Biochemist: An aspartate sits between an isoleucine and a glycine in a loop of our target, a DUF2642 domain-containing protein from Paenibacillus. The binder is an antibody Fv.

The target sequence is: MIEELRIAAMYHQRVILTLQDGDLITGVVEMSTDPTRVKIRCIDGLVWVPYEDIVNVNRLITLH

The starting design is: VH: QVQLVQSGAEVKKPGASVKVSCKGSGYSSTTNAIHWVRQAPGQRLEWIGEINTKYGEALYNQKFKGRVTLTVDISASTAYMELSSLRSEDTAVYYCARFVYDGGGVEYIWGQGTLVTVSS VL: DVVMTQSPLSLPVTPGEPASISCRSSQSLVFSKGNRFLNWYLQKPGQSPQLLIYGVSKRASGVPDRFSGSGSGTDFTLKISRVEAEDVGVYYCMQNLQEPYTFGQGTKVEIK

Folding the sequences together gives this model.
Amino acid sequence: MIEELRIAAMYHQRVILTLQDGDLITGVVEMSTDPTRVKIRCIDGLVWVPYEDIVNVNRLITLH
Amino acid sequence: QVQLVQSGAEVKKPGASVKVSCKGSGYSSTTNAIHWVRQAPGQRLEWIGEINTKYGEALYNQKFKGRVTLTVDISASTAYMELSSLRSEDTAVYYCARFVYDGGGVEYIWGQGTLVTVSS
Amino acid sequence: DVVMTQSPLSLPVTPGEPASISCRSSQSLVFSKGNRFLNWYLQKPGQSPQLLIYGVSKRASGVPDRFSGSGSGTDFTLKISRVEAEDVGVYYCMQNLQEPYTFGQGTKVEIK
Repeated sequence: MIEELRIAAMYHQRVILTLQDGDLITGVVEMSTDPTRVKIRCIDGLVWVPYEDIVNVNRLITLH
Repeated sequence: QVQLVQSGAEVKKPGASVKVSCKGSGYSSTTNAIHWVRQAPGQRLEWIGEINTKYGEALYNQKFKGRVTLTVDISASTAYMELSSLRSEDTAVYYCARFVYDGGGVEYIWGQGTLVTVSS
Repeated sequence: DVVMTQSPLSLPVTPGEPASISCRSSQSLVFSKGNRFLNWYLQKPGQSPQLLIYGVSKRASGVPDRFSGSGSGTDFTLKISRVEAEDVGVYYCMQNLQEPYTFGQGTKVEIK
């Protein structure tokens, strides 16, 4: 999971995160130095999501 | 239908603080940011900061860091912006805003604005 | 800070005519292919701003299709294909890629 998010940050990918409470977060993964949270740029703002809250990562790969 | 209702206009003296509230309905979606933006008379819009309603973490425009505090009361569906050490140049209309996802698209809902006047 | 520069600052129009507003950013607003962070807002007289366009080219809910956005990494355009009287107000571009998020000067659109 953490490695998948690292890859998404390196390739500027959009992800869908599934949280422990069933909520979904969709956005572009940004590079971050925080070891405990992933930085997600959503349409509605920036959110720092603790890795412990994430139960699934779905990378949205756009081919052009 | 989602609305953002802000507290009423305020008149303050230099050096005072002001706390503007922004009450919404249905902060039930998880990662909504509440943005704060101001507009001084005849000036462009200026972003103050944002706060995440799920995690409560705020980001600030460094221009205001040290003087502005953003908070949220999730149970009351209310966000707050407090600006301290007020100056006359802080006279502006202060807006809160958020994105709303309805089943068909994206909206960006703004509060009605709160006039803060700072005068001696 | 990313500087947003709009042109023109004043745009008198006749209803039924097309209108075009330019916005230039001092830095690229492309984070990745397909992910661009430039919005357009309209502030009608006496009202709060309203979102027209997000992500360079996507219309917000309820926005008529006479509004369209386009652009590159630093150069962006809002077009109104046929201006209506209700379209008067001040148009702002805004970038939301790099904190602090910044707005253009505004373009006042008014009936001549």

Structural biologist: The structures are all models, so every effect on binding is a prediction, not a measurement. H: and L: mark the binder's heavy and light chains, each numbered sequentially, and target residues have no prefix.

Biochemist: Each round edits the best design so far. What does H:T31D do in round 1?

Structural biologist: It underperforms the start by a wide margin in silico. The threonine, in CDR-H1, rests against I25, while the aspartate variant has no reliable docked position. An added negative charge probably suits this site poorly, since it already holds D21, D23 and D44.

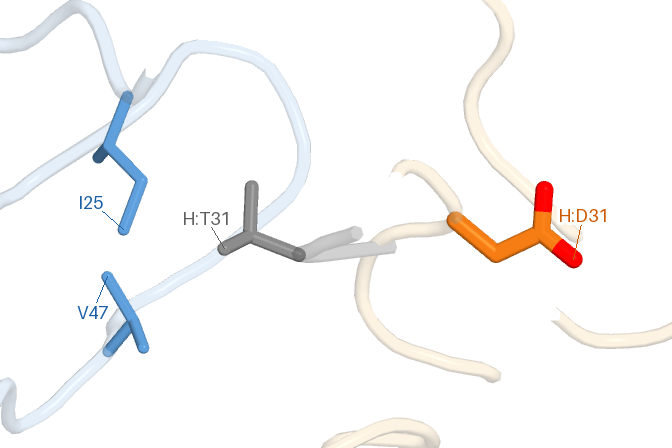
H:T31D overlaid on the earlier pose near I25 and V47, with the old side chain gray, the new one orange and target residues blue. Dashes in these pictures mark polar contacts in a single prediction; a bond that most other predictions lack is treated as absent in the text.

Biochemist: Round 2 combines H:N52L and H:F99N. How does that go?

Structural biologist: The pair is predicted to destabilize the complex greatly, so the start stays. H:N52 in CDR-H2 only grazes V47, whereas H:F99 in CDR-H3 lies against I43 and D44. The variant cannot be placed with confidence. Losing the aromatic ring is a plausible cause, but the two edits aren't separated.

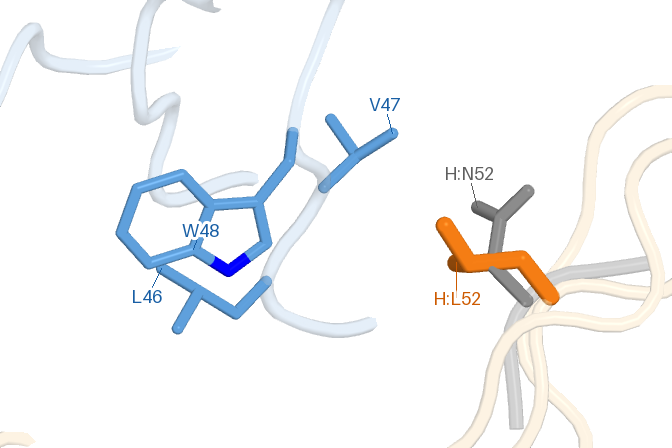
H:N52L overlaid on the earlier pose, with L46, V47 and W48.

Biochemist: What about L:S32Q with L:N35P in round 3?

Structural biologist: This variant outperforms the start in silico, and both CDR-L1 edits carry forward. The serine touches H12 and hydrogen-bonds to its backbone, while the glutamine has no lasting contact in this model. Proline keeps the asparagine's packing on R14 and V28. Meanwhile L:F37 gains V28, H:N52 settles against V47, and L:F31 leaves V28 and E30. Proline may stiffen the loop, though neither edit can be credited alone.

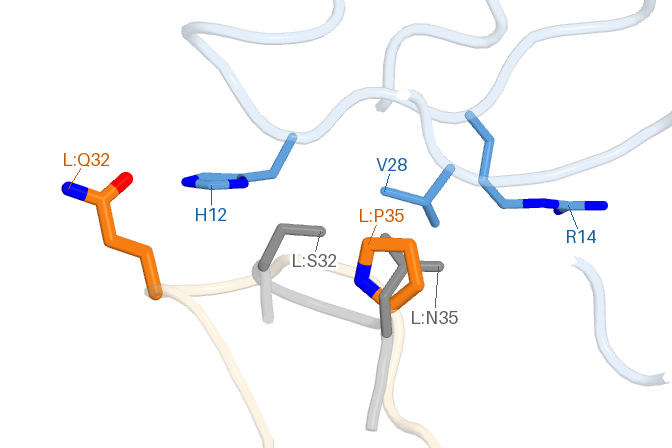
L:S32Q and L:N35P with H12, R14 and V28.

Biochemist: Round 4 is H:A33L. What happens?

Structural biologist: It is predicted to stabilize the complex and becomes the best design so far. Alanine in CDR-H1 scarcely reaches D44 and G45, but leucine packs against both and against V47, apparently filling spare room along the target's loop. H:T31 also gains packing and a hydrogen bond with D44, and L:Y101 meets G45. In exchange, H:N52 loses its packing on V47, and H:Y55 leaves V47 and V49.

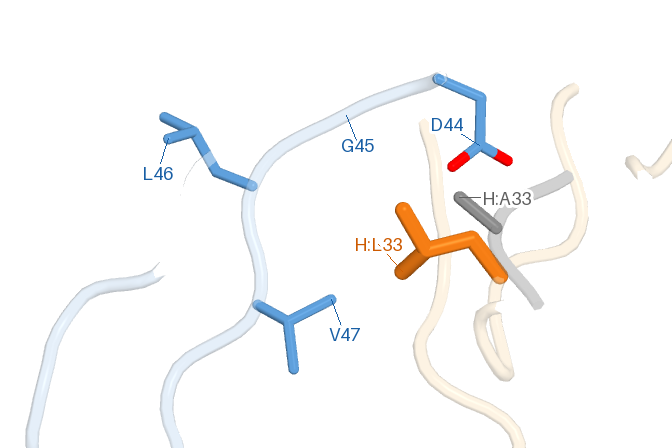
H:A33L beside D44, G45, L46 and V47.

Biochemist: And round 5, L:G34L with L:N96D?

Structural biologist: It underperforms severely in silico and is dropped. L:G34 has no persistent target contact, but L:N96 in CDR-L3 hydrogen-bonds to the backbone of I43 and, through its own backbone, to R41. No trustworthy pose emerges for the variant. Aspartate might repel D44, or leucine might distort a turn that needs glycine.

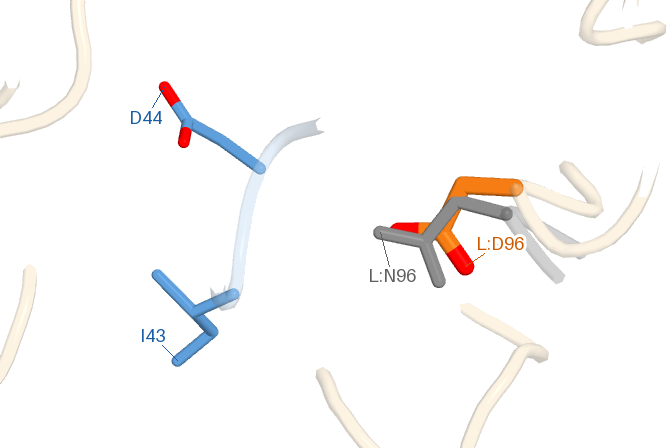
L:N96D with I43 and D44.

Biochemist: Round 6 tries L:N96Y alone. How does it compare?

Structural biologist: It is predicted to destabilize the complex, so asparagine stays. Tyrosine retains the bonds to R41 and I43 and adds packing on I43 and D44, while L:Y101 gains a hydrogen bond to the L46 backbone. Those contacts don't explain the decline.

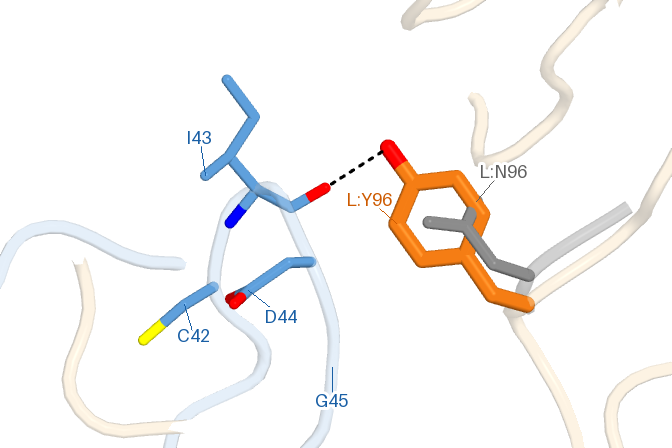
L:N96Y with C42, I43, D44 and G45.

Biochemist: What comes of H:E57V and L:P35D in round 7?

Structural biologist: Predicted stability is about unchanged, and neither edit is kept. Valine gives up the CDR-H2 salt bridge to R37 and merely brushes that residue, and aspartate loses the proline's contact with V28. H:Y55 regains V49. Both lost contacts seem dispensable, unless opposing effects cancel.

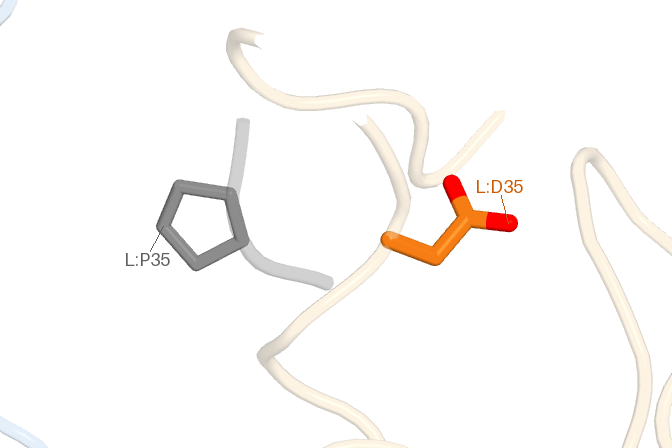
L:P35D with the old binder overlaid on the new pose and no target residue close enough to draw.

Biochemist: Round 8 brings H:N32Y. What is the result?

Structural biologist: In silico it underperforms the best design so far and is set aside. Like the asparagine in CDR-H1, tyrosine hydrogen-bonds to D23, and it adds packing on D23 and I25. However, the bonds from H:T31 to D44 and from the L:N96 backbone to R41 disappear. The larger ring may shift how the binder sits.

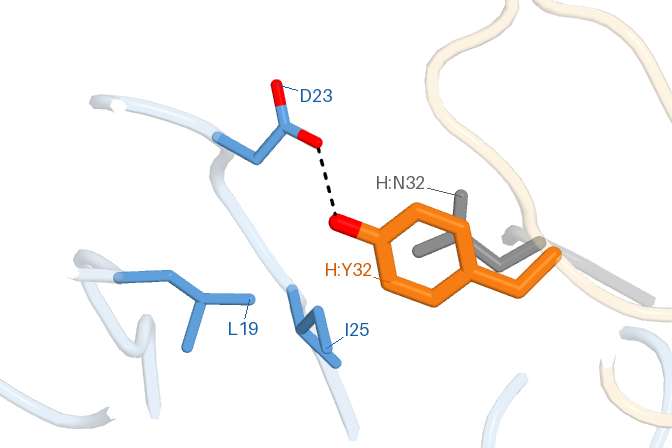
H:N32Y with L19, D23 and I25.

Biochemist: How does H:N52T fare in round 9?

Structural biologist: It performs about the same in silico and isn't retained. Asparagine skims V47, and threonine only skims L46 and V47. H:Y101 gains packing on I43, while H:T31 loses D44 and L:N96 loses its bond to R41. The same hydrogen bonds vanish in round 8, so their loss alone probably doesn't explain that result.

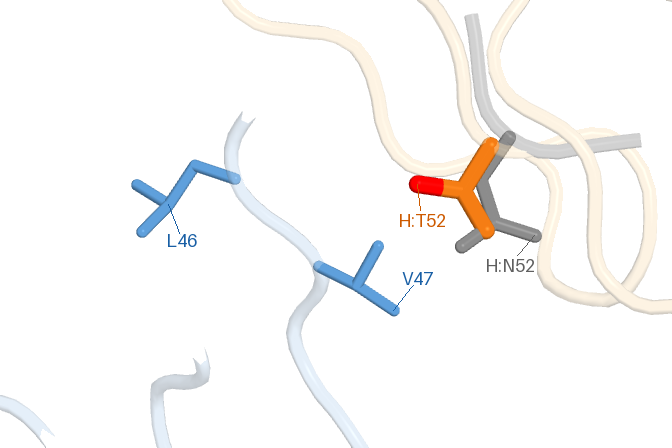
H:N52T beside L46 and V47.

Biochemist: Round 10 pairs L:K33H with L:Y54V. What is predicted?

Structural biologist: The modelled complex is about as stable as before, so the design stays as it is. Histidine in CDR-L1 leans on the target's H64, which lysine hardly reaches. At the framework position, valine meets I43 as tyrosine does, suggesting that a ring isn't essential there. H:T31 again loses its contacts with D44.

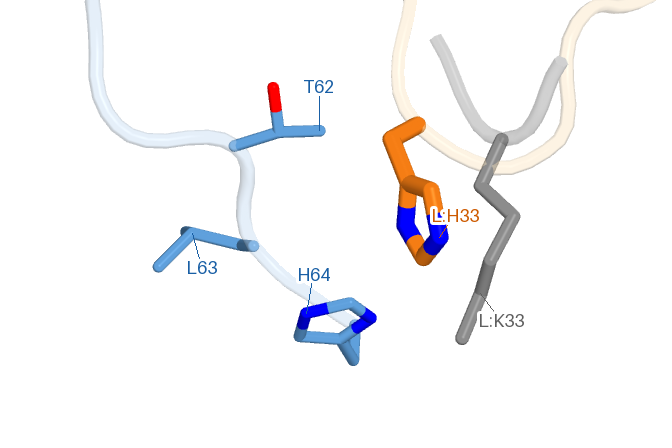
L:K33H near the target's T62, L63 and H64, with the old binder overlaid on the new pose.

Biochemist: And L:F37Y in round 11?

Structural biologist: It outperforms the best design so far in silico and carries forward. Either ring at this CDR-L1 position lies against R41, and no other contact changes, so the contacts leave the gain unexplained. Tyrosine's more polar ring may simply be a better neighbor for arginine.

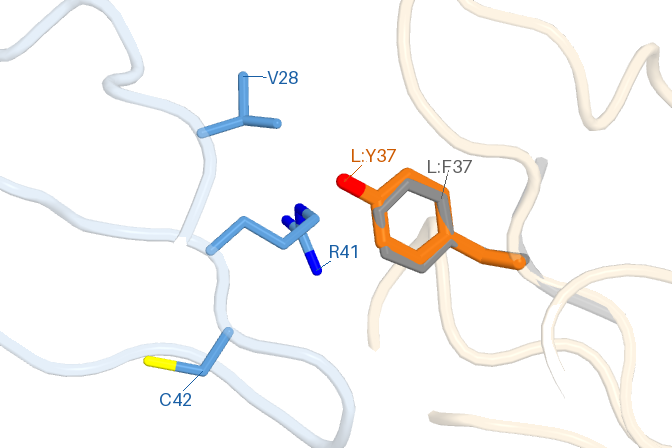
L:F37Y with V28, R41 and C42.

Biochemist: Round 12 applies H:T31D to this newer design. What does it do here?

Structural biologist: It is predicted to destabilize the complex strongly and is discarded. Threonine now packs against C42 and D44 and hydrogen-bonds to D44, whereas aspartate puts a negative charge beside that carboxylate. H:H35 also loses a bond to D44, H:K54 its packing on D23, and L:N96 its bond to R41. Since rounds 9 and 10 tolerate losing the threonine's D44 contacts, repulsion is the likelier cause, which also fits round 1.

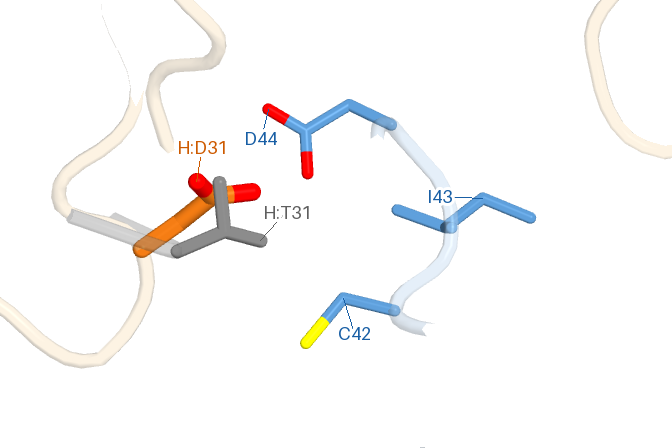
H:T31D with C42, I43 and D44.

Biochemist: What about H:N32D, next door, in round 13?

Structural biologist: That underperforms heavily in silico, and asparagine remains. In the current model, asparagine only brushes D23 and I25, and aspartate holds no steady contact. H:T30 picks up D23, H:T31 gains I25 but loses its D44 bond, and H:K54 stops packing on L19 and D23. Repulsion from D23 may rearrange the loop. Together with round 8, this suggests a preference for a small, neutral side chain.

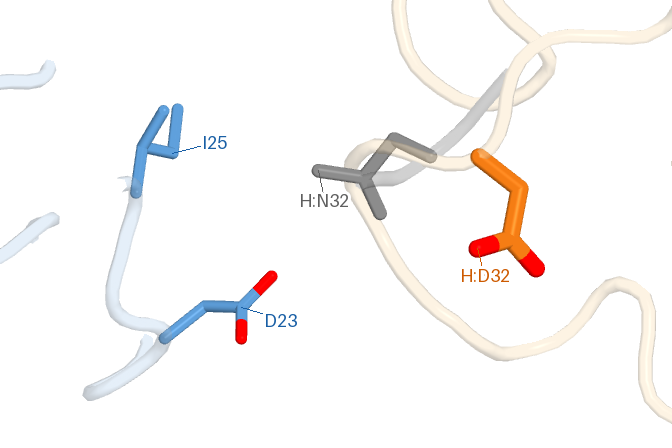
H:N32D with D23 and I25.

Biochemist: Round 14 is H:L33Y. How does it turn out?

Structural biologist: A large destabilization is predicted, so leucine stays. Leucine fits against D44, G45 and V47, while the tyrosine variant finds no convincing pose. My inference is that alanine underfills this space and tyrosine overfills it.

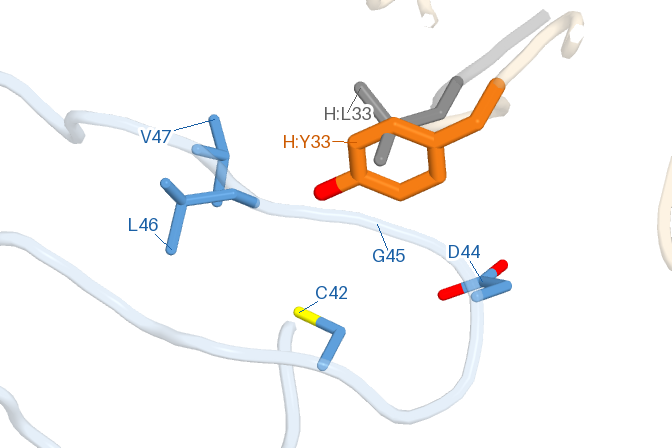
H:L33Y with C42, D44, G45, L46 and V47.

Biochemist: What does L:F31D do in round 15?

Structural biologist: It comes out roughly level in silico and isn't adopted. Phenylalanine in CDR-L1 rests on the target's H12, aspartate makes no lasting contact, and H:Y55 regains V49. This edge of the interface appears tolerant, even of an acid.

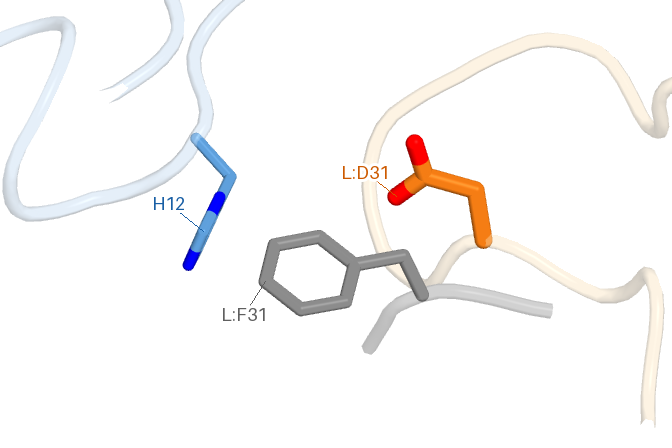
L:F31D with the target's H12.

Biochemist: Which design ranks highest overall?

Structural biologist: The one from round 11, carrying H:A33L, L:S32Q, L:N35P and L:F37Y. It far outperforms the start in silico, though its predicted interface is only moderately confident.

Its sequence is: VH: QVQLVQSGAEVKKPGASVKVSCKGSGYSSTTNLIHWVRQAPGQRLEWIGEINTKYGEALYNQKFKGRVTLTVDISASTAYMELSSLRSEDTAVYYCARFVYDGGGVEYIWGQGTLVTVSS VL: DVVMTQSPLSLPVTPGEPASISCRSSQSLVFQKGPRYLNWYLQKPGQSPQLLIYGVSKRASGVPDRFSGSGSGTDFTLKISRVEAEDVGVYYCMQNLQEPYTFGQGTKVEIK

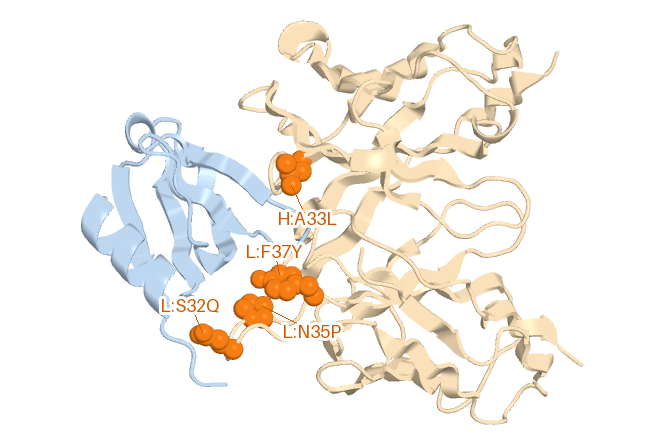
The whole final complex, with the target pale blue, the binder pale orange and side chains that differ from the start as orange spheres.

Biochemist: So what does this target want from a binder?

Structural biologist: The predictions favor a snug fit around the stretch from R41 to V47. That means a medium-sized hydrophobic side chain at H:33, tyrosine at L:37 against R41, and asparagine at L:96 bonding to the I43 backbone. The ring of H:F99 over I43 and D44 probably matters too. H:H35 bonds to D44, L:E99 pairs with R41, and H:K54 pairs with D21 and D23, although no edit tests those roles.

They also favor small, neutral, polar residues at H:31 and H:32, facing D44 and D23. What they disfavor is acid at those two positions and a bulky tyrosine at H:32, H:33 or L:96, even where it adds packing. The outlying contacts with the target's H12, R37 and H64 appear to leave much more freedom.